Side-chain changes in an antibody Fv modelled against an acyl-CoA thioester hydrolase

The target was an acyl-CoA thioester hydrolase from Geodermatophilus.

Target sequence: MLGLLEDARLAMAAPGAGIILARLEIDYLRQVHYRVSEHLTVSSTITRLGRSSIGMRQDLTQDGELALRADMVLVAFDYAADATSPLTEQQRAHWSQWLVG

Starting Fv, with heavy (HC) and light (LC) chains each numbered sequentially: VH: QVQLQQSGPELEKPGASVKISCKASGYTSTRDDFNWVKQSHGKSLEWIGLIVLGSGSTSYNQKFRGKATLTVDKSSSTAYMDLLSLTSEDSAVYFCARTNFLNLEEDYWGSGTPVTVSS VL: DIELTQSPAIMSASPGEKVTMTCSASSSVLLLHWYQQKSGTSPKRWIYDASELVSGVPGRFSGSGSGNSYSLTISSVEAEDDATYYCQQVLGFLQTFGSGTKVEIK

Nothing was measured experimentally; all structures and outcomes were computed predictions.

1. The predicted result of HC D33K with LC S51F was a large loss of binding against the starting design, the first parent. HC D33 had formed a salt bridge with target R23, while LC S51 only grazed target R51. The variant could not be placed reliably. Repulsion between lysine and arginine was a plausible cause, although the changes were not separated.

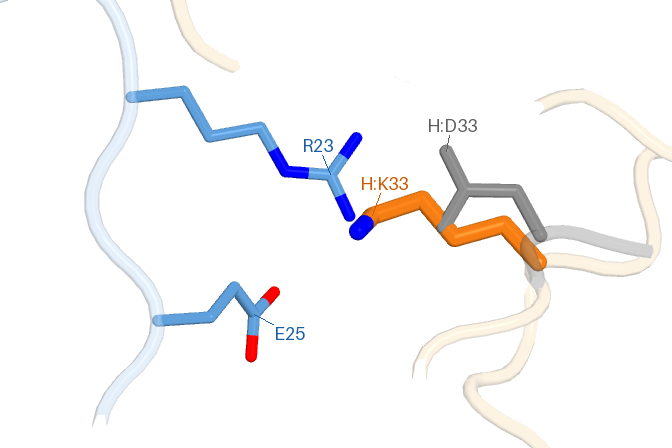
HC D33K overlaid on the parent's pose near target R23 and E25, with the old side chain gray, the new one orange and target residues blue. Throughout, dashed lines are the polar contacts of just the one model drawn; the description keeps to bonds found in a majority of the models.

2. Introducing HC R31G and LC L30I decreased predicted affinity, and the binding mode became uncertain. HC R31 had formed salt bridges with target D27 and D71 and hydrogen bonds to the backbone of target E25 and R69. Glycine could replace none of that side-chain chemistry, though disturbing the packing of LC L30 against target I20, F77 and T84 may also have mattered.

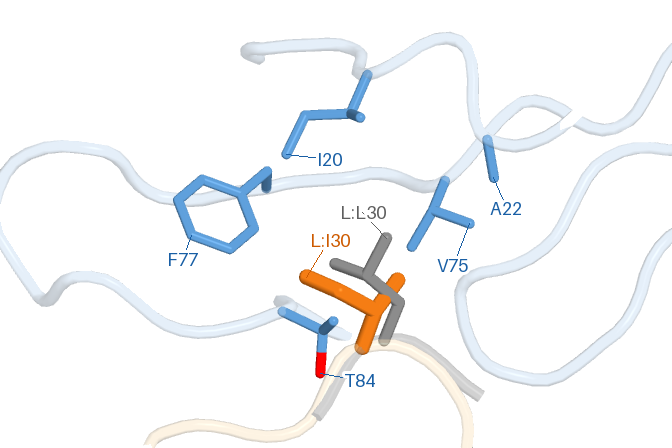
LC L30I beside target I20, F77 and T84.

3. In the model, LC E52M made the binder hold the target more tightly, and this variant became the parent. Methionine lay against target G50 and R51, as glutamate had, and LC S28 gained packing against target D82. An uncharged, flexible side chain may have suited the G50–R51 loop better, despite the arginine's charge.

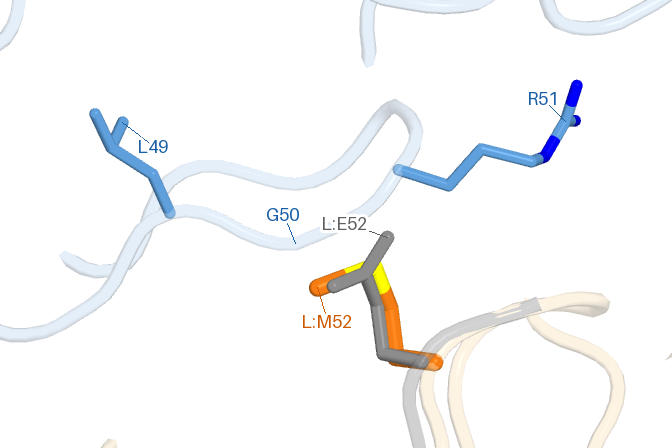
LC E52M beside target L49, G50 and R51.

4. Judged against the parent, HC S55Y, HC L102K and LC L30F conferred greatly diminished predicted binding. No dependable complex emerged. HC L102 had rested against target T47 and D71, and LC L30 against target I20 and F77, whereas HC S55 was peripheral. Added charge or bulk at the packed sites could have been responsible.

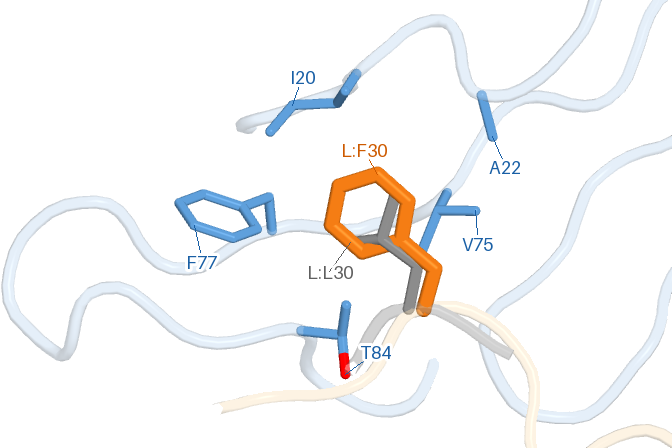
LC L30F beside target I20, V75 and F77.

5. With LC Y48T, the binder was predicted to be looser than the parent. This framework tyrosine had only brushed target R48 and G50, yet its replacement cost the HC N103 hydrogen bond and HC E105 salt bridge to target R48, and the HC L102 backbone bond to target T47. HC L104 gained packing against that arginine. The ring may have held it in position for its polar partners.

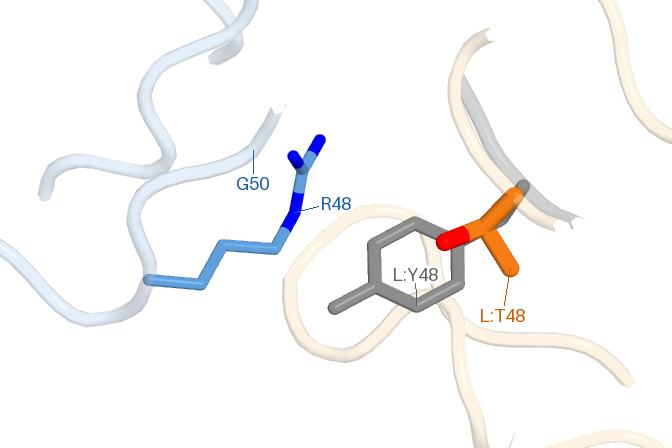
LC Y48T beside target R48 and G50.

6. HC R31Y with HC D33S, compared with the parent, produced much looser modelled binding. The pose was unresolved, but neither new residue carried the charge needed for the earlier salt bridges to target D27, D71 and R23. Matching this mixed patch of charges appeared important.

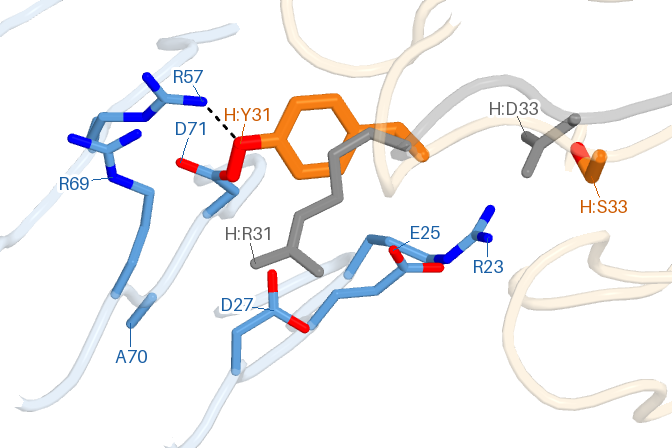
HC R31Y and D33S near target R23, E25, D27 and D71.

7. The prediction for HC T30V with LC D49N was a large loss, with no trustworthy placement. HC T30 had scarcely reached target D27, whereas LC D49 had hydrogen-bonded to the backbone of target R51, S52 and S53 and to both serine side chains. Asparagine removes the charge and trades an acceptor for a donor, which probably suited this donor-rich turn poorly, though the valine may have contributed.

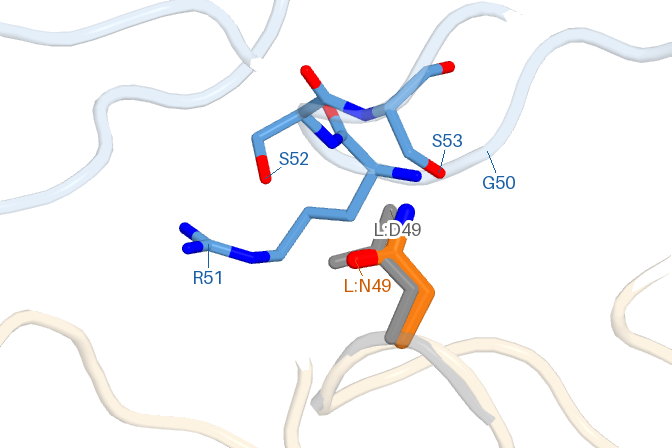
LC D49N overlaid on the parent's pose beside target R51, S52 and S53.

8. Introducing HC S55E and LC A50I left predicted affinity essentially unchanged, and the parent was kept. The isoleucine packed against target R51, and LC S28 gained a hydrogen bond to target D82. However, the glutamate approached the like charges of target E25 and D27, and LC D49 lost a bond to target S52. These effects may have cancelled.

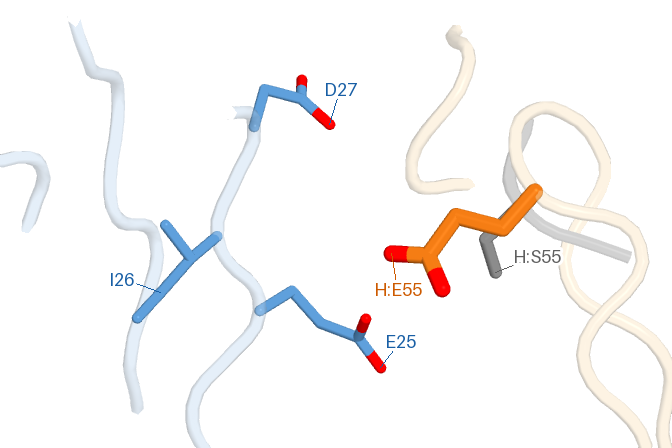
HC S55E near target E25, I26 and D27.

9. In the model, HC S55N with LC S51A left the binder holding about as tightly as before, and neither was retained. The asparagine hydrogen-bonded to target E25 and the alanine met target R51, while LC D49 again lost a bond to target S52. New peripheral contacts thus brought no evident net benefit.

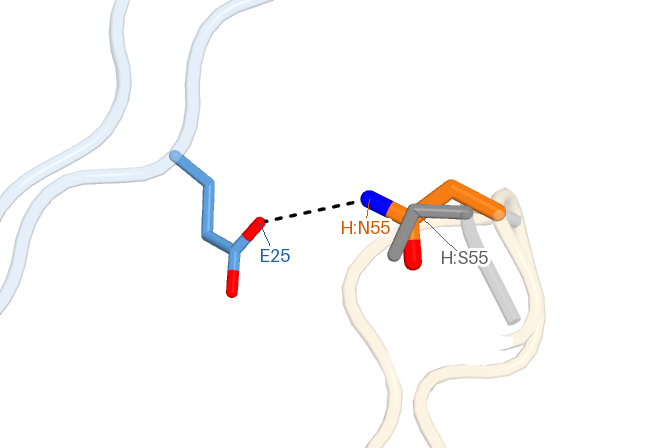
HC S55N beside target E25.

10. Relative to the parent, HC R31F, LC S28G and LC L30F conferred far weaker predicted binding. HC F31 lay across target E25, I26, D27 and D71 without arginine's salt bridges or hydrogen bonds. LC G28 lost the bond to the target D82 backbone, and LC F30 exchanged target I20 for T84. Packing seemed a poor substitute for the polar contacts, although no change was isolated.

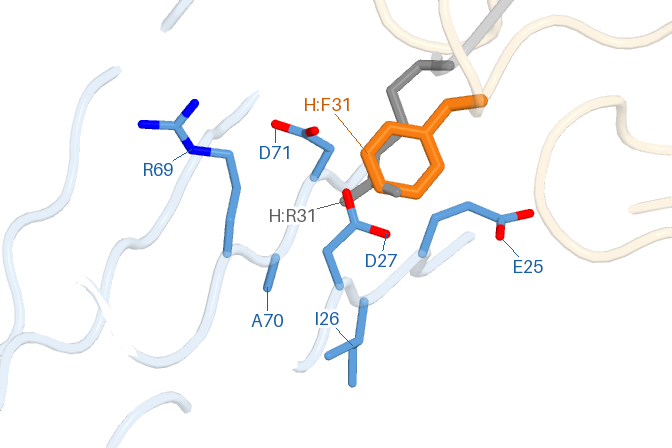
HC R31F near target E25, D27 and D71.

11. With HC D33Q and F101Q, the binder was expected to be much looser than the parent, and its position was uncertain. HC F101 had covered target R23, E25, D71, M72 and V73. Glutamines probably weakened both this hydrophobic cover on the strands and the pairing of HC D33 with target R23.

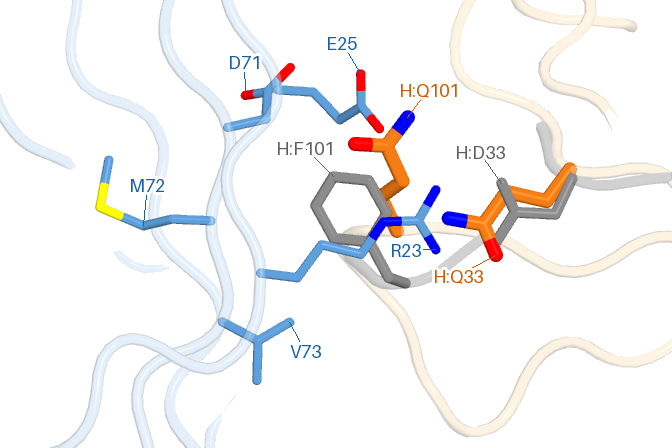
HC F101Q and D33Q overlaid on the parent's pose near target R23, E25, D71 and V73.

12. HC L102T, HC N103D and LC F93R, compared with the parent, produced tighter predicted binding, and all were carried forward. HC D103 replaced a hydrogen bond to target R48 with a salt bridge, and HC T102 packed against target G55, D71 and M72. LC R93 formed a salt bridge with target E25, where phenylalanine had only packed, although it lay near the like charge of target R23. Better charge pairing plausibly underlay the joint gain.

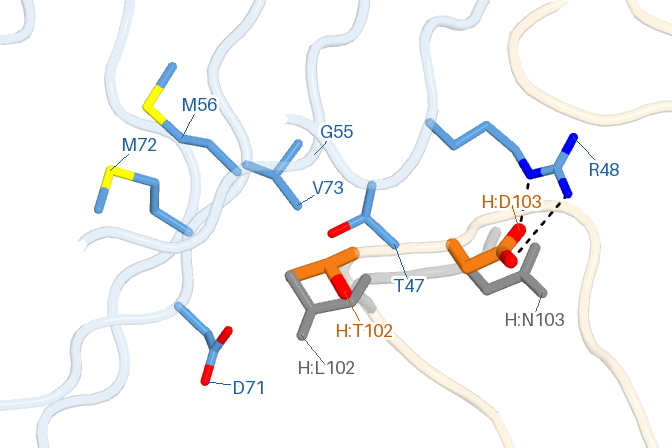
HC L102T and N103D near target T47, R48, G55 and D71.

13. The computed outcome for HC T102I, HC L104Y and LC L31I was a loss of binding. HC I102 left target G55 and M72 for T47 and R48, HC Y104 leaned on target R48, and LC I31 reached target V75. Meanwhile, HC D103 lost its salt bridge, suggesting that bulkier neighbours had rearranged the loop around target R48.

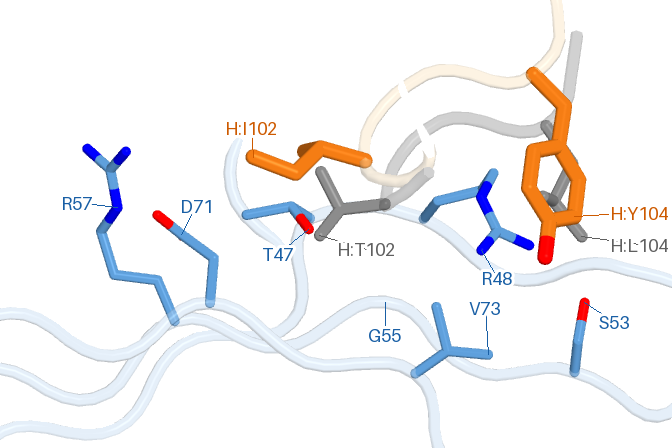
HC T102I and L104Y near target T47, R48 and D71.

14. Introducing LC G92N left modelled affinity about the same, so the parent stood. Like glycine, asparagine only skimmed target A22 and R23, and its amide apparently found no partner there.

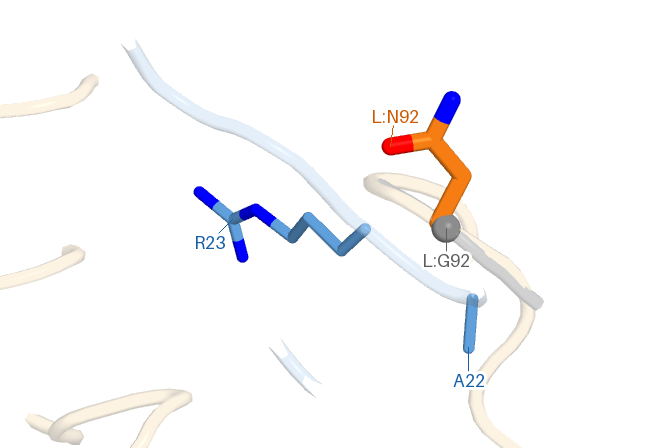
LC G92N beside target A22 and R23.

15. In the model, HC V52I with HC F101L strengthened the binder's hold, giving a new parent. HC I52 packed against target E25, where valine had only grazed target R23. HC L101 kept phenylalanine's contacts except target V73, which HC L104 took up. HC T102 gained a hydrogen bond to target T47, and LC L30 reached target A22, although some packing was lost elsewhere. Together the changes may have let the loops settle better on the strands.

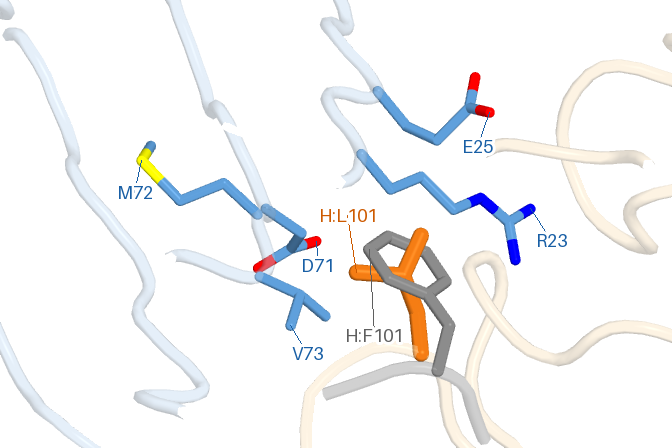
HC F101L near target R23, E25, D71, M72 and V73.

16. Judged against this new parent, LC G92N conferred no appreciable change in predicted binding and was not kept. LC G92 now shared a backbone hydrogen bond with target A22, which asparagine preserved, as might be expected of a main-chain contact. LC L30 gained packing against target V75, while HC R31 lost its bond to the target R69 backbone.

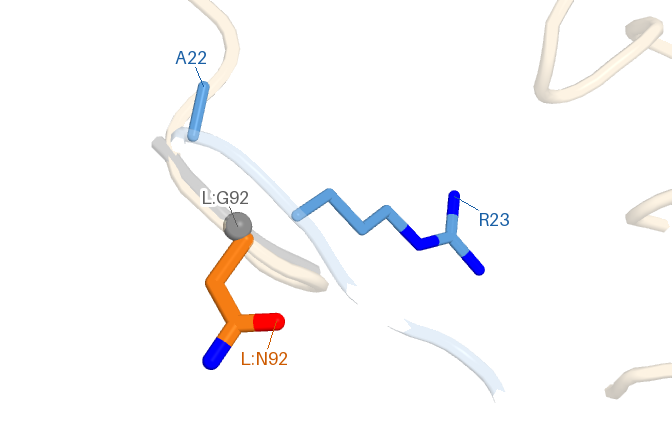
LC G92N with target A22 and R23.

The best design came from step 15 and carried HC V52I, F101L, L102T and N103D with LC E52M and F93R. It was predicted to bind far better than the starting design, through a confidently modelled interface.

Final sequence: VH: QVQLQQSGPELEKPGASVKISCKASGYTSTRDDFNWVKQSHGKSLEWIGLIILGSGSTSYNQKFRGKATLTVDKSSSTAYMDLLSLTSEDSAVYFCARTNLTDLEEDYWGSGTPVTVSS VL: DIELTQSPAIMSASPGEKVTMTCSASSSVLLLHWYQQKSGTSPKRWIYDASMLVSGVPGRFSGSGSGNSYSLTISSVEAEDDATYYCQQVLGRLQTFGSGTKVEIK

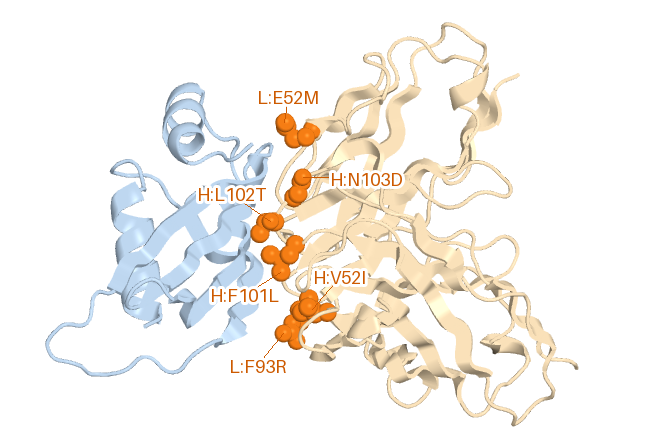
The final complex, with the target pale blue, the binder pale orange and side chains that differ from the start as orange spheres.

Overall, the predictions favored complementary charges: arginine at HC 31 for target D27 and D71, aspartate at HC 33 for target R23, acids at HC 103 and 105 for target R48, and arginine at LC 93 for target E25. They also favored aspartate at LC 49 for the target's R51–S53 turn, methionine at LC 52 beside it, and tyrosine at LC 48. The preferred packing came from aliphatic residues at HC 52, HC 101 and LC 30, with a compact threonine at HC 102. Although most evidence came from combined changes, it argued against neutralizing or reversing the charged anchors, replacing the framework tyrosine with a small residue, or crowding the HC loop around target R48.